Researcher: The target is the bacterial glycine cleavage system H protein, and the starting design is a 64-residue minibinder.

Target sequence: MPDLSGMRFSQSHEWVKTDGDSATVGITEYAQSQLGDVIYLELPNVGQTLEQGGKLGVIESVKAASDLYSPVAGQVSEVNQELKEHPEYVNQDPYGKGWIIKLAGVKDNSALFDAKAYDAFVQGQSGS

Starting binder: NEEERRGRGWLTEREKEAALRILTNIAGILREEMKKIPEGSEEYRFLRSLFEHVKEIYRIVLAQ

Modelled complex:
């Protein structure tokens, strides 16, 4: 079971893990389960500047498409190129191999859930 | 006969995995080409239609 204690979460179900002023972003286990089998991602360009809550891309499954939003502001430093040929990594390992972007110049902005608060938020959405 | 074979699941796990990978590659190619085309064009609508068919085939393969 992955250790989520150092991660923060958005209401739109993106996770972020920071290391200094760098960050890695992906979608949560809950989000991937709701989307179903992911078949395509529209990834941002390296060098692109994102605002907190700004659109970073699109994720498309066999049943739905959803916009992806950055939980923190920063500049895109990497995109996970493996997802072009292996979008299923998002389903299989959303917190590991399924990472989507990395950001640089990140300032830690408030209004994100810690893991406990996010679990409570998700439980409220999925019912009992 | 053909209907009985379909009812018994025709694909091995290797064949299923290979088919899903091919469909993923096709989906990616279609979506990348669509980005180069105006969304209101006939060419875009055609590629979108193909992409939707690829998703339908993907679901069928998953059910095998």
């Amino acid at each position: 079971m992955p250790d989520l204690s150092g991660m923060r979460f958005s209401q739109s179900h993106e996770w972020v893990k920071t290391d200094g002023d760098s960050a890695t972003v992906g979608i949560t286990e809950y989000a991937q389960s709701q989307l179903g089998d992911v078949i395509y991602l529209e990834l941002p360009n390296v060098g692109q500047t994102l605002e907190q809550g700004g659109k970073l891309g699109v994720i498309e499954s066999v049943k739905a498409a959803s916009d992806l939003y950055s939980p923190v502001a920063g500049q895109v430093s990497e995109v996970n190129q493996e997802l072009k040929e292996h979008p299923e990594y998002v389903n299989q390992d959303p917190y590991g191999k399924g990472w989507i972007i990395k950001l640089a110049g990140v300032k830690d902005n408030s209004a994100l859930f810690d893991a406990k608060a996010y679990d409570a938020f998700v439980q409220g959405q999925s019912g009992s | 006969n053909e209907e009985e074979r379909r009812g018994r699941g025709w694909l091995t796990e290797r064949e299923k995995e290979a088919a899903l990978r091919i469909l993923t590659n096709i989906a990616g190619i279609l979506r990348e080409e669509m980005k180069k085309i105006p969304e209101g064009s006939e060419e875009y609508r055609f590629l979108r239609s193909l992409f939707e068919h690829v998703k339908e085939i993907y679901r069928i393969v998953l059910a095998q």

What is the site like?

Modeller: The target offers a hydrophobic patch, made of Ile39 and Tyr40 on a strand and Val62 in a loop, bordered by acidic Asp37, Glu42 and Glu60. The binder lays two helices across it, and the first also reaches the target's His86 and Pro87. All structures and effects here come from computational prediction, not measurement.

Researcher: The starting design is our first template, the best design so far against which each substitution is judged. What does Arg31→Glu do in the binder's first helix?

Modeller: Predicted affinity falls sharply. Arg31 rests against the target's Tyr40 and forms a salt bridge with its Glu60, whereas the variant cannot be placed reliably. A negative charge probably sits badly beside this acidic surface.

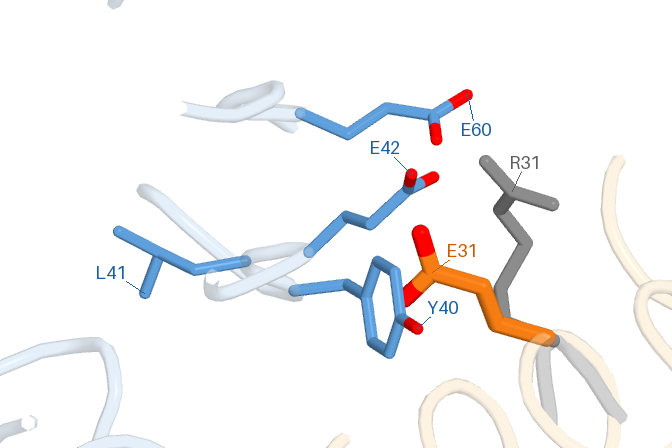
Arg31→Glu laid onto the template's pose, with the old side chain gray, the new one orange, and target Tyr40, Leu41, Glu42 and Glu60 blue. Dashes in these pictures mark polar contacts in a single prediction; the text follows the consensus of the predictions, so the two can differ.

Researcher: What about Tyr58→Asp, in the second helix?

Modeller: There is a large fall in predicted affinity. The tyrosine covers the target's Ile39 and Val62, and no dependable pose emerges with aspartate. A short, charged side chain is presumably a poor replacement for a ring lying on hydrophobic residues.

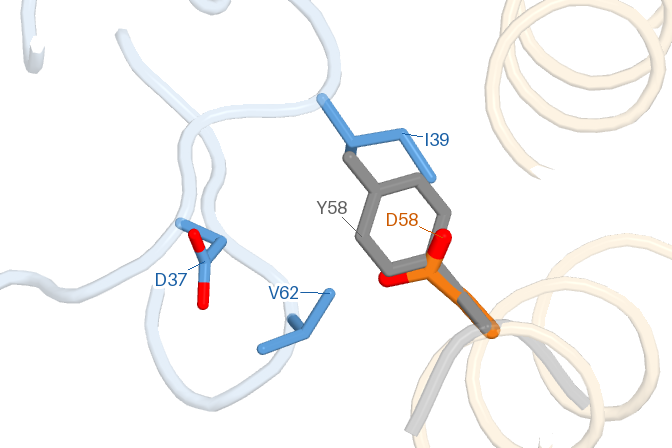
Tyr58→Asp laid onto the template's pose, with target Asp37, Ile39 and Val62.

Researcher: And Leu20→Lys, in the first helix?

Modeller: Predicted affinity rises, and this variant becomes the template. Neither side chain touches the target consistently, so any explanation is indirect. The binder's Arg21 gains packing against target His86 and a salt bridge to Glu88, although binder Glu17 also nears that acid and Arg59 stops packing against target Val62. Added positive charge may suit the acidic site.

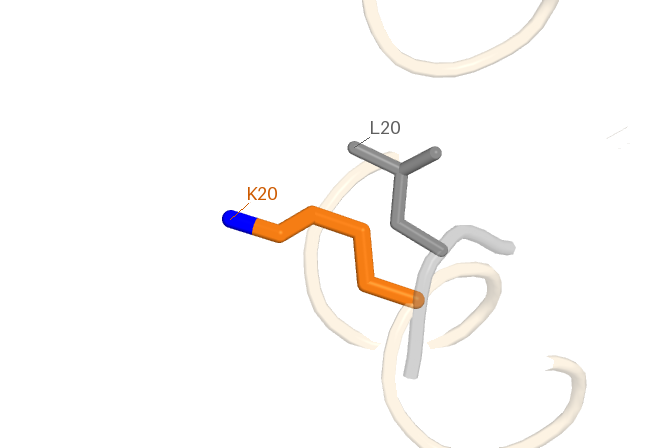
Leu20→Lys, with no target residue close enough to be drawn.

Researcher: With Lys20 in place, how does Ala27→Tyr fare in the same helix?

Modeller: It makes predicted affinity fall steeply. Alanine sits against the target's Ile39. Tyrosine keeps that contact, reaches Tyr40 and hydrogen-bonds to Glu60, but the binder's Arg48 loses its salt bridge to Glu60, among other shifts. The ring seems to make its new contacts at the cost of the surrounding fit.

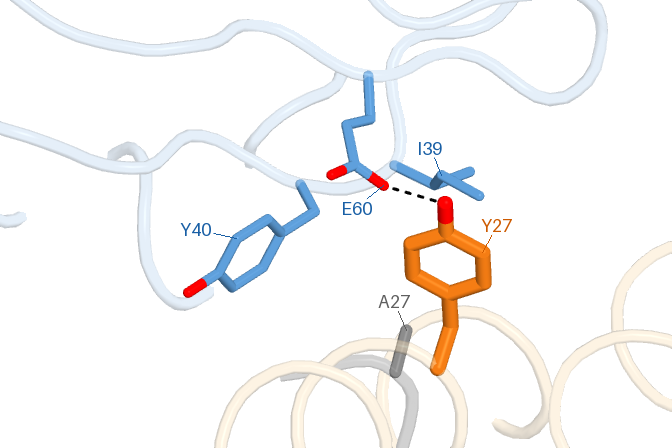
Ala27→Tyr beside target Ile39, Tyr40 and Glu60.

Researcher: What happens in the round with Arg31→Trp?

Modeller: Predicted affinity falls far below the template's. Tryptophan lies against the target's Tyr40, Glu42, Val58 and Glu60 and hydrogen-bonds to Glu42, while arginine's salt bridge disappears. Touching more of the target does not help here, perhaps because a rigid bulky group keeps the helix from seating well.

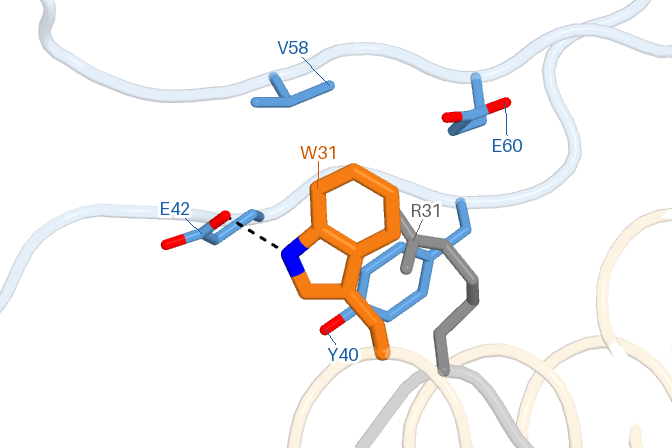
Arg31→Trp among target Tyr40, Glu42, Val58 and Glu60.

Researcher: Further along the first helix, what does Lys35→Glu do?

Modeller: Predicted affinity is essentially unchanged, so the template keeps lysine. Lys35 leans on the target's Glu42; glutamate puts a like charge there but touches and hydrogen-bonds to Tyr40. Elsewhere, binder Lys20 and Arg31 gain salt bridges to target Asp37 and Glu42, respectively, while Arg21 lets go of His86. The gains and losses may cancel.

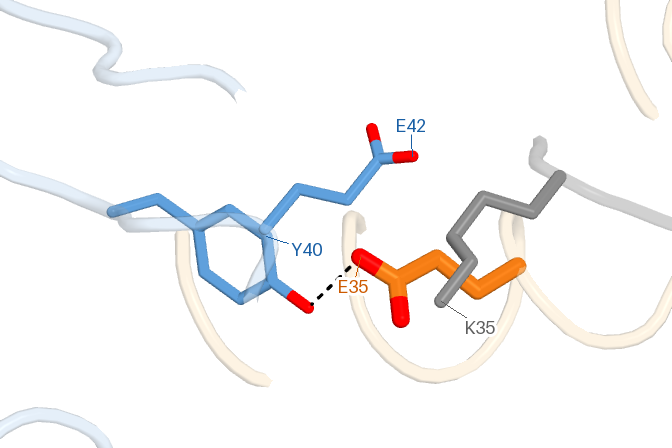
Lys35→Glu with target Tyr40 and Glu42.

Researcher: How does Arg31→Leu compare with the template?

Modeller: It brings a steep fall in predicted affinity. There is no trustworthy pose from which to read new contacts. Leucine may put branched bulk near the target's Tyr40 without the compensating attraction that arginine has for Glu60.

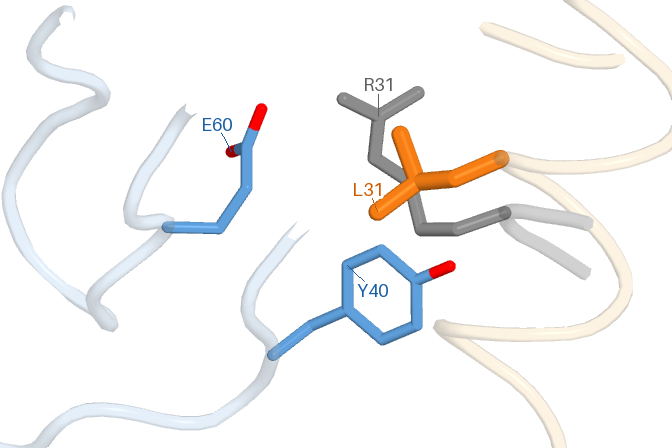
Arg31→Leu with target Tyr40 and Glu60.

Researcher: And Leu62→Tyr, near the end of the second helix?

Modeller: Predicted affinity falls heavily. Leucine rests on the target's Asp37, while tyrosine finds no stable partner. The binder's Tyr58 picks up Asp37 and its Phe51 reaches Ile39, but in the first helix Ala27 leaves Ile39 and Arg21 leaves the target's His86. The larger ring may shift how both helices sit.

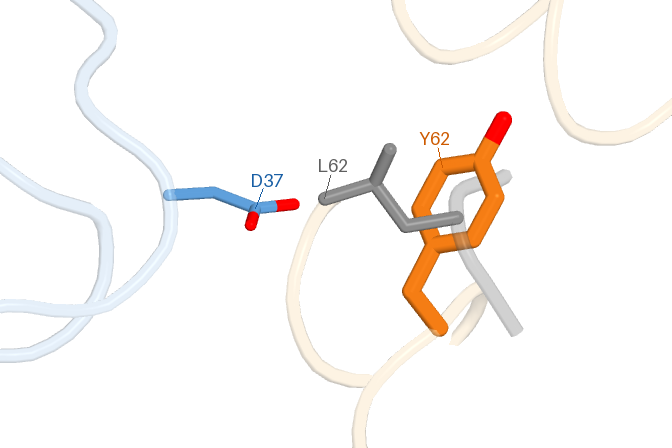
Leu62→Tyr with target Asp37.

Researcher: What comes of Arg31→Gly?

Modeller: Predicted affinity rises, and Gly31 joins Lys20 in the template. Arginine's salt bridge to target Glu60 is gone, but the glycine backbone hydrogen-bonds to Tyr40. Binder Phe51 now reaches target Ile39 and Tyr40, and Lys20 pairs with Asp37, although Arg21 loses His86. So that salt bridge is dispensable. Having no side chain plausibly lets Tyr40 settle against the helix, which glutamate, tryptophan and leucine would obstruct.

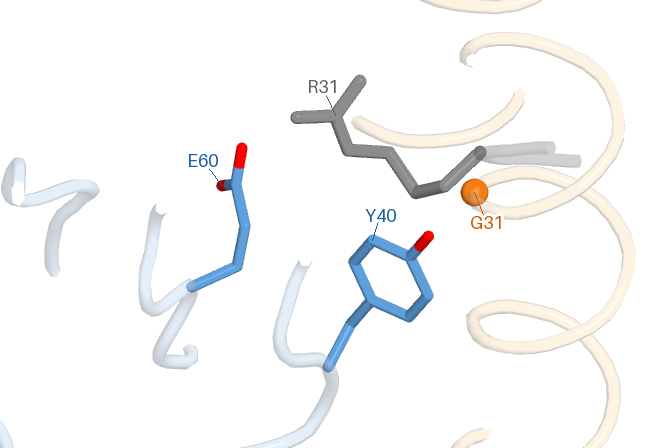
Arg31→Gly with target Tyr40 and Glu60.

Researcher: On this template, what does Phe51→Val do in the second helix?

Modeller: Predicted affinity falls a long way. The phenylalanine ring spans the target's Ile39, Tyr40 and Glu60, whereas valine only grazes Glu60. The binder's Lys55 also loses a hydrogen bond to the backbone of target Ser61. Valine is hydrophobic but apparently too short to fill the space.

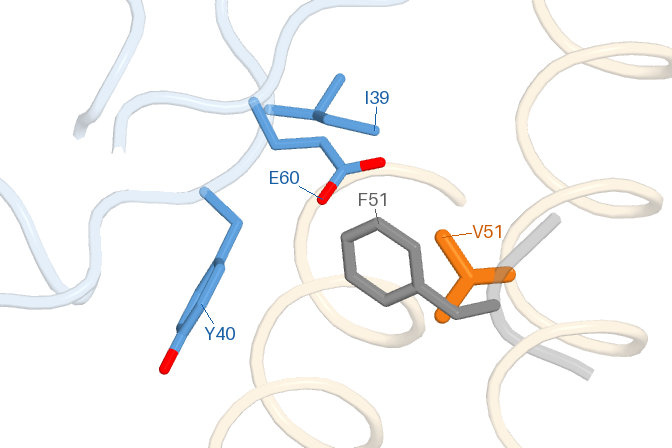
Phe51→Val with target Ile39, Tyr40 and Glu60.

Researcher: How about Lys35→Ile?

Modeller: Predicted affinity holds about level, and the substitution is not kept. Isoleucine lies against the target's Glu42 just as lysine does. Together with the glutamate result, this suggests that charge matters little at binder position 35.

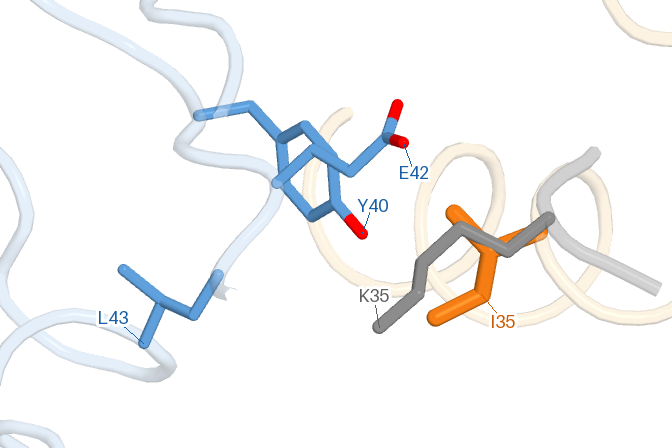
Lys35→Ile near target Tyr40, Glu42 and Leu43.

Researcher: And Arg59→Leu, in the second helix?

Modeller: There is no appreciable change in predicted affinity, so arginine stays. Its hydrogen bond to the backbone of target Val62 gives way to leucine packing against the same residue, seemingly an even trade of polar for nonpolar contact.

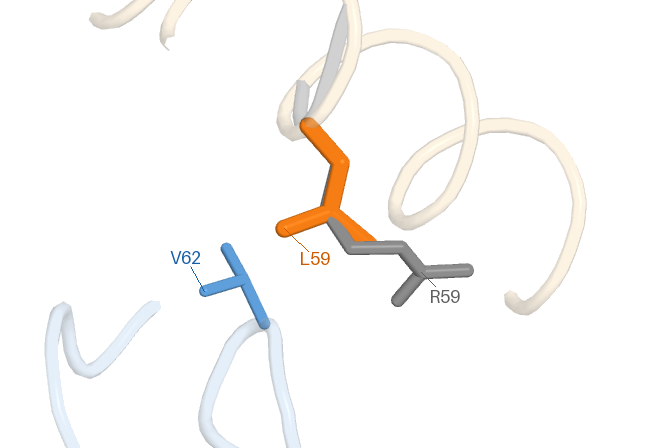
Arg59→Leu beside target Val62.

Researcher: What does the round with Ala27→Val show?

Modeller: Predicted affinity falls. Valine touches the target's Tyr40 as well as Ile39, and binder Arg59 and Leu62 settle against Val62, but Phe51 loses its contact with Ile39. As with tyrosine, extra bulk at position 27 appears to disturb its neighbours, though the smaller valine costs less.

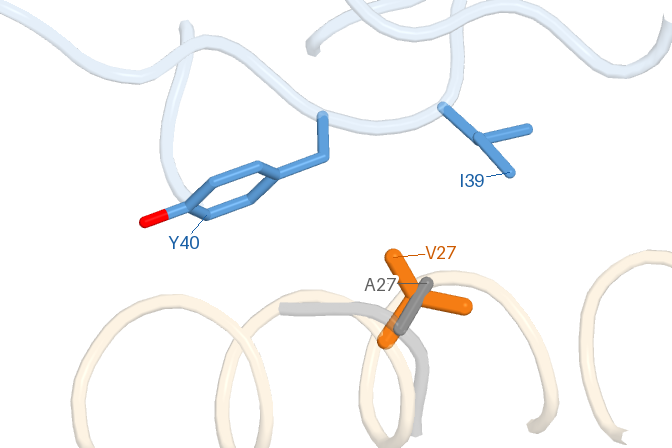
Ala27→Val beside target Ile39 and Tyr40.

Researcher: What is the effect of Phe51→Arg?

Modeller: A large fall in predicted affinity. Arginine forms a salt bridge with the target's Glu60 but gives up the ring's packing. Meanwhile the binder's Arg48 loses its own bridge to Glu60, and Lys55 loses its bond to the target's Ser61 backbone. The new charge pair probably just displaces an existing one while leaving the hydrophobic patch less covered.

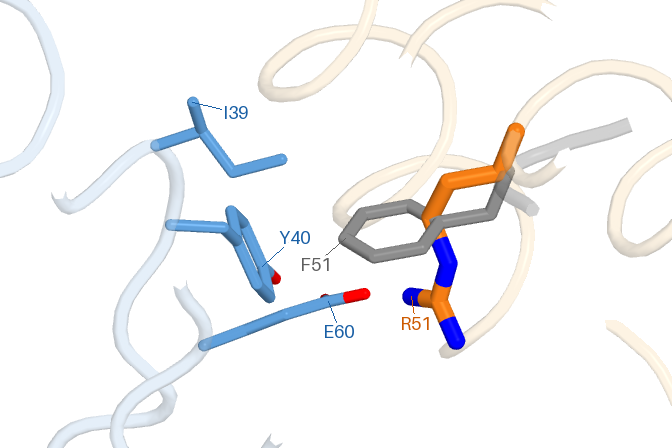
Phe51→Arg with target Ile39, Tyr40 and Glu60.

Researcher: In the first helix, what about Glu32→Ile?

Modeller: Here predicted affinity falls. Glutamate both lies against the target's Tyr40 and hydrogen-bonds to it, while isoleucine only brushes it. New packing between binder Arg59 and target Val62 does not make up the difference. Tyr40 seems to favor a polar partner at this position.

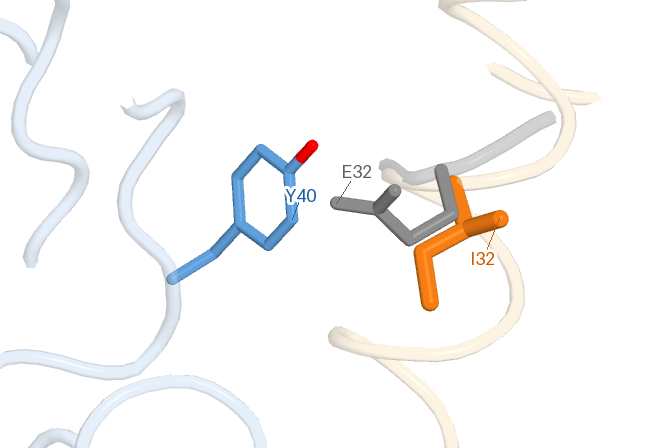
Glu32→Ile beside target Tyr40.

Researcher: And Phe51→Leu?

Modeller: Predicted affinity falls, though less than with valine or arginine. Leucine makes only glancing contact with the target's Ile39 and Glu60 and misses Tyr40. It likely supplies some of the hydrophobic bulk but lacks the ring's reach and broad face.

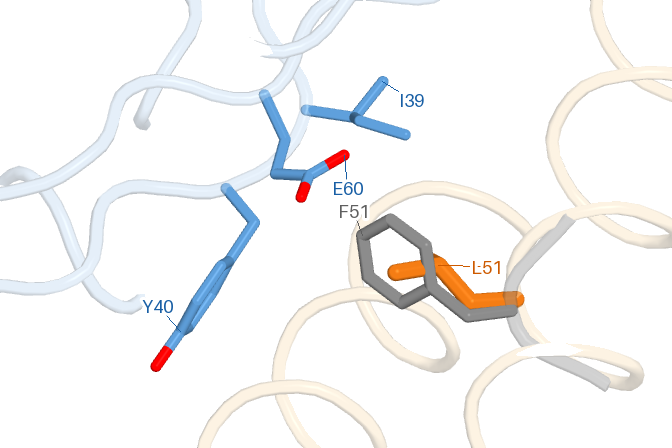
Phe51→Leu with target Ile39, Tyr40 and Glu60.

Researcher: Which design comes out best overall?

Modeller: The template carrying Leu20→Lys and Arg31→Gly. Its predicted affinity is far above the starting design's, and its interface is modelled with confidence.

Final binder: NEEERRGRGWLTEREKEAAKRILTNIAGILGEEMKKIPEGSEEYRFLRSLFEHVKEIYRIVLAQ

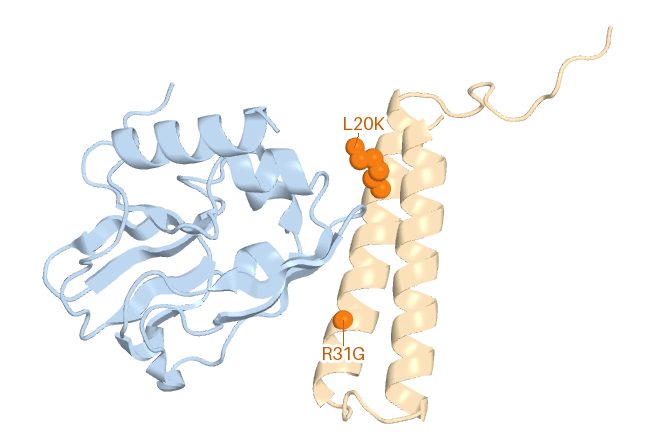
The whole final complex, with the target pale blue, the binder pale orange, and the Leu20→Lys and Arg31→Gly changes as orange spheres.

Researcher: So what does this target want from a binder?

Modeller: The predictions favor aromatic cover for its hydrophobic patch, supplied by the second helix: Phe51 over the target's Ile39 and Tyr40, and Tyr58 over Ile39 and Val62. On the first helix they favor very small residues where the approach seems closest, Ala27 at Ile39 and Gly31 at Tyr40, with Glu32 offering that tyrosine a hydrogen bond.

Around this core, positive side chains meet the target's acids: binder Lys20 with Asp37, Arg21 with Glu88, and Arg48 and Lys55 with Glu60. Of those, only Lys20 is supported by a substitution of its own. Binder positions 35 and 59 tolerate the replacements tried.

The predictions disfavor enlarging Ala27, putting glutamate or a bulky hydrophobic residue at 31, swapping Glu32 for isoleucine or Leu62 for tyrosine, and trading the rings at 51 and 58 for shorter or charged side chains. They favor keeping the close fit around the target's Ile39 and Tyr40 over adding contacts that disturb it.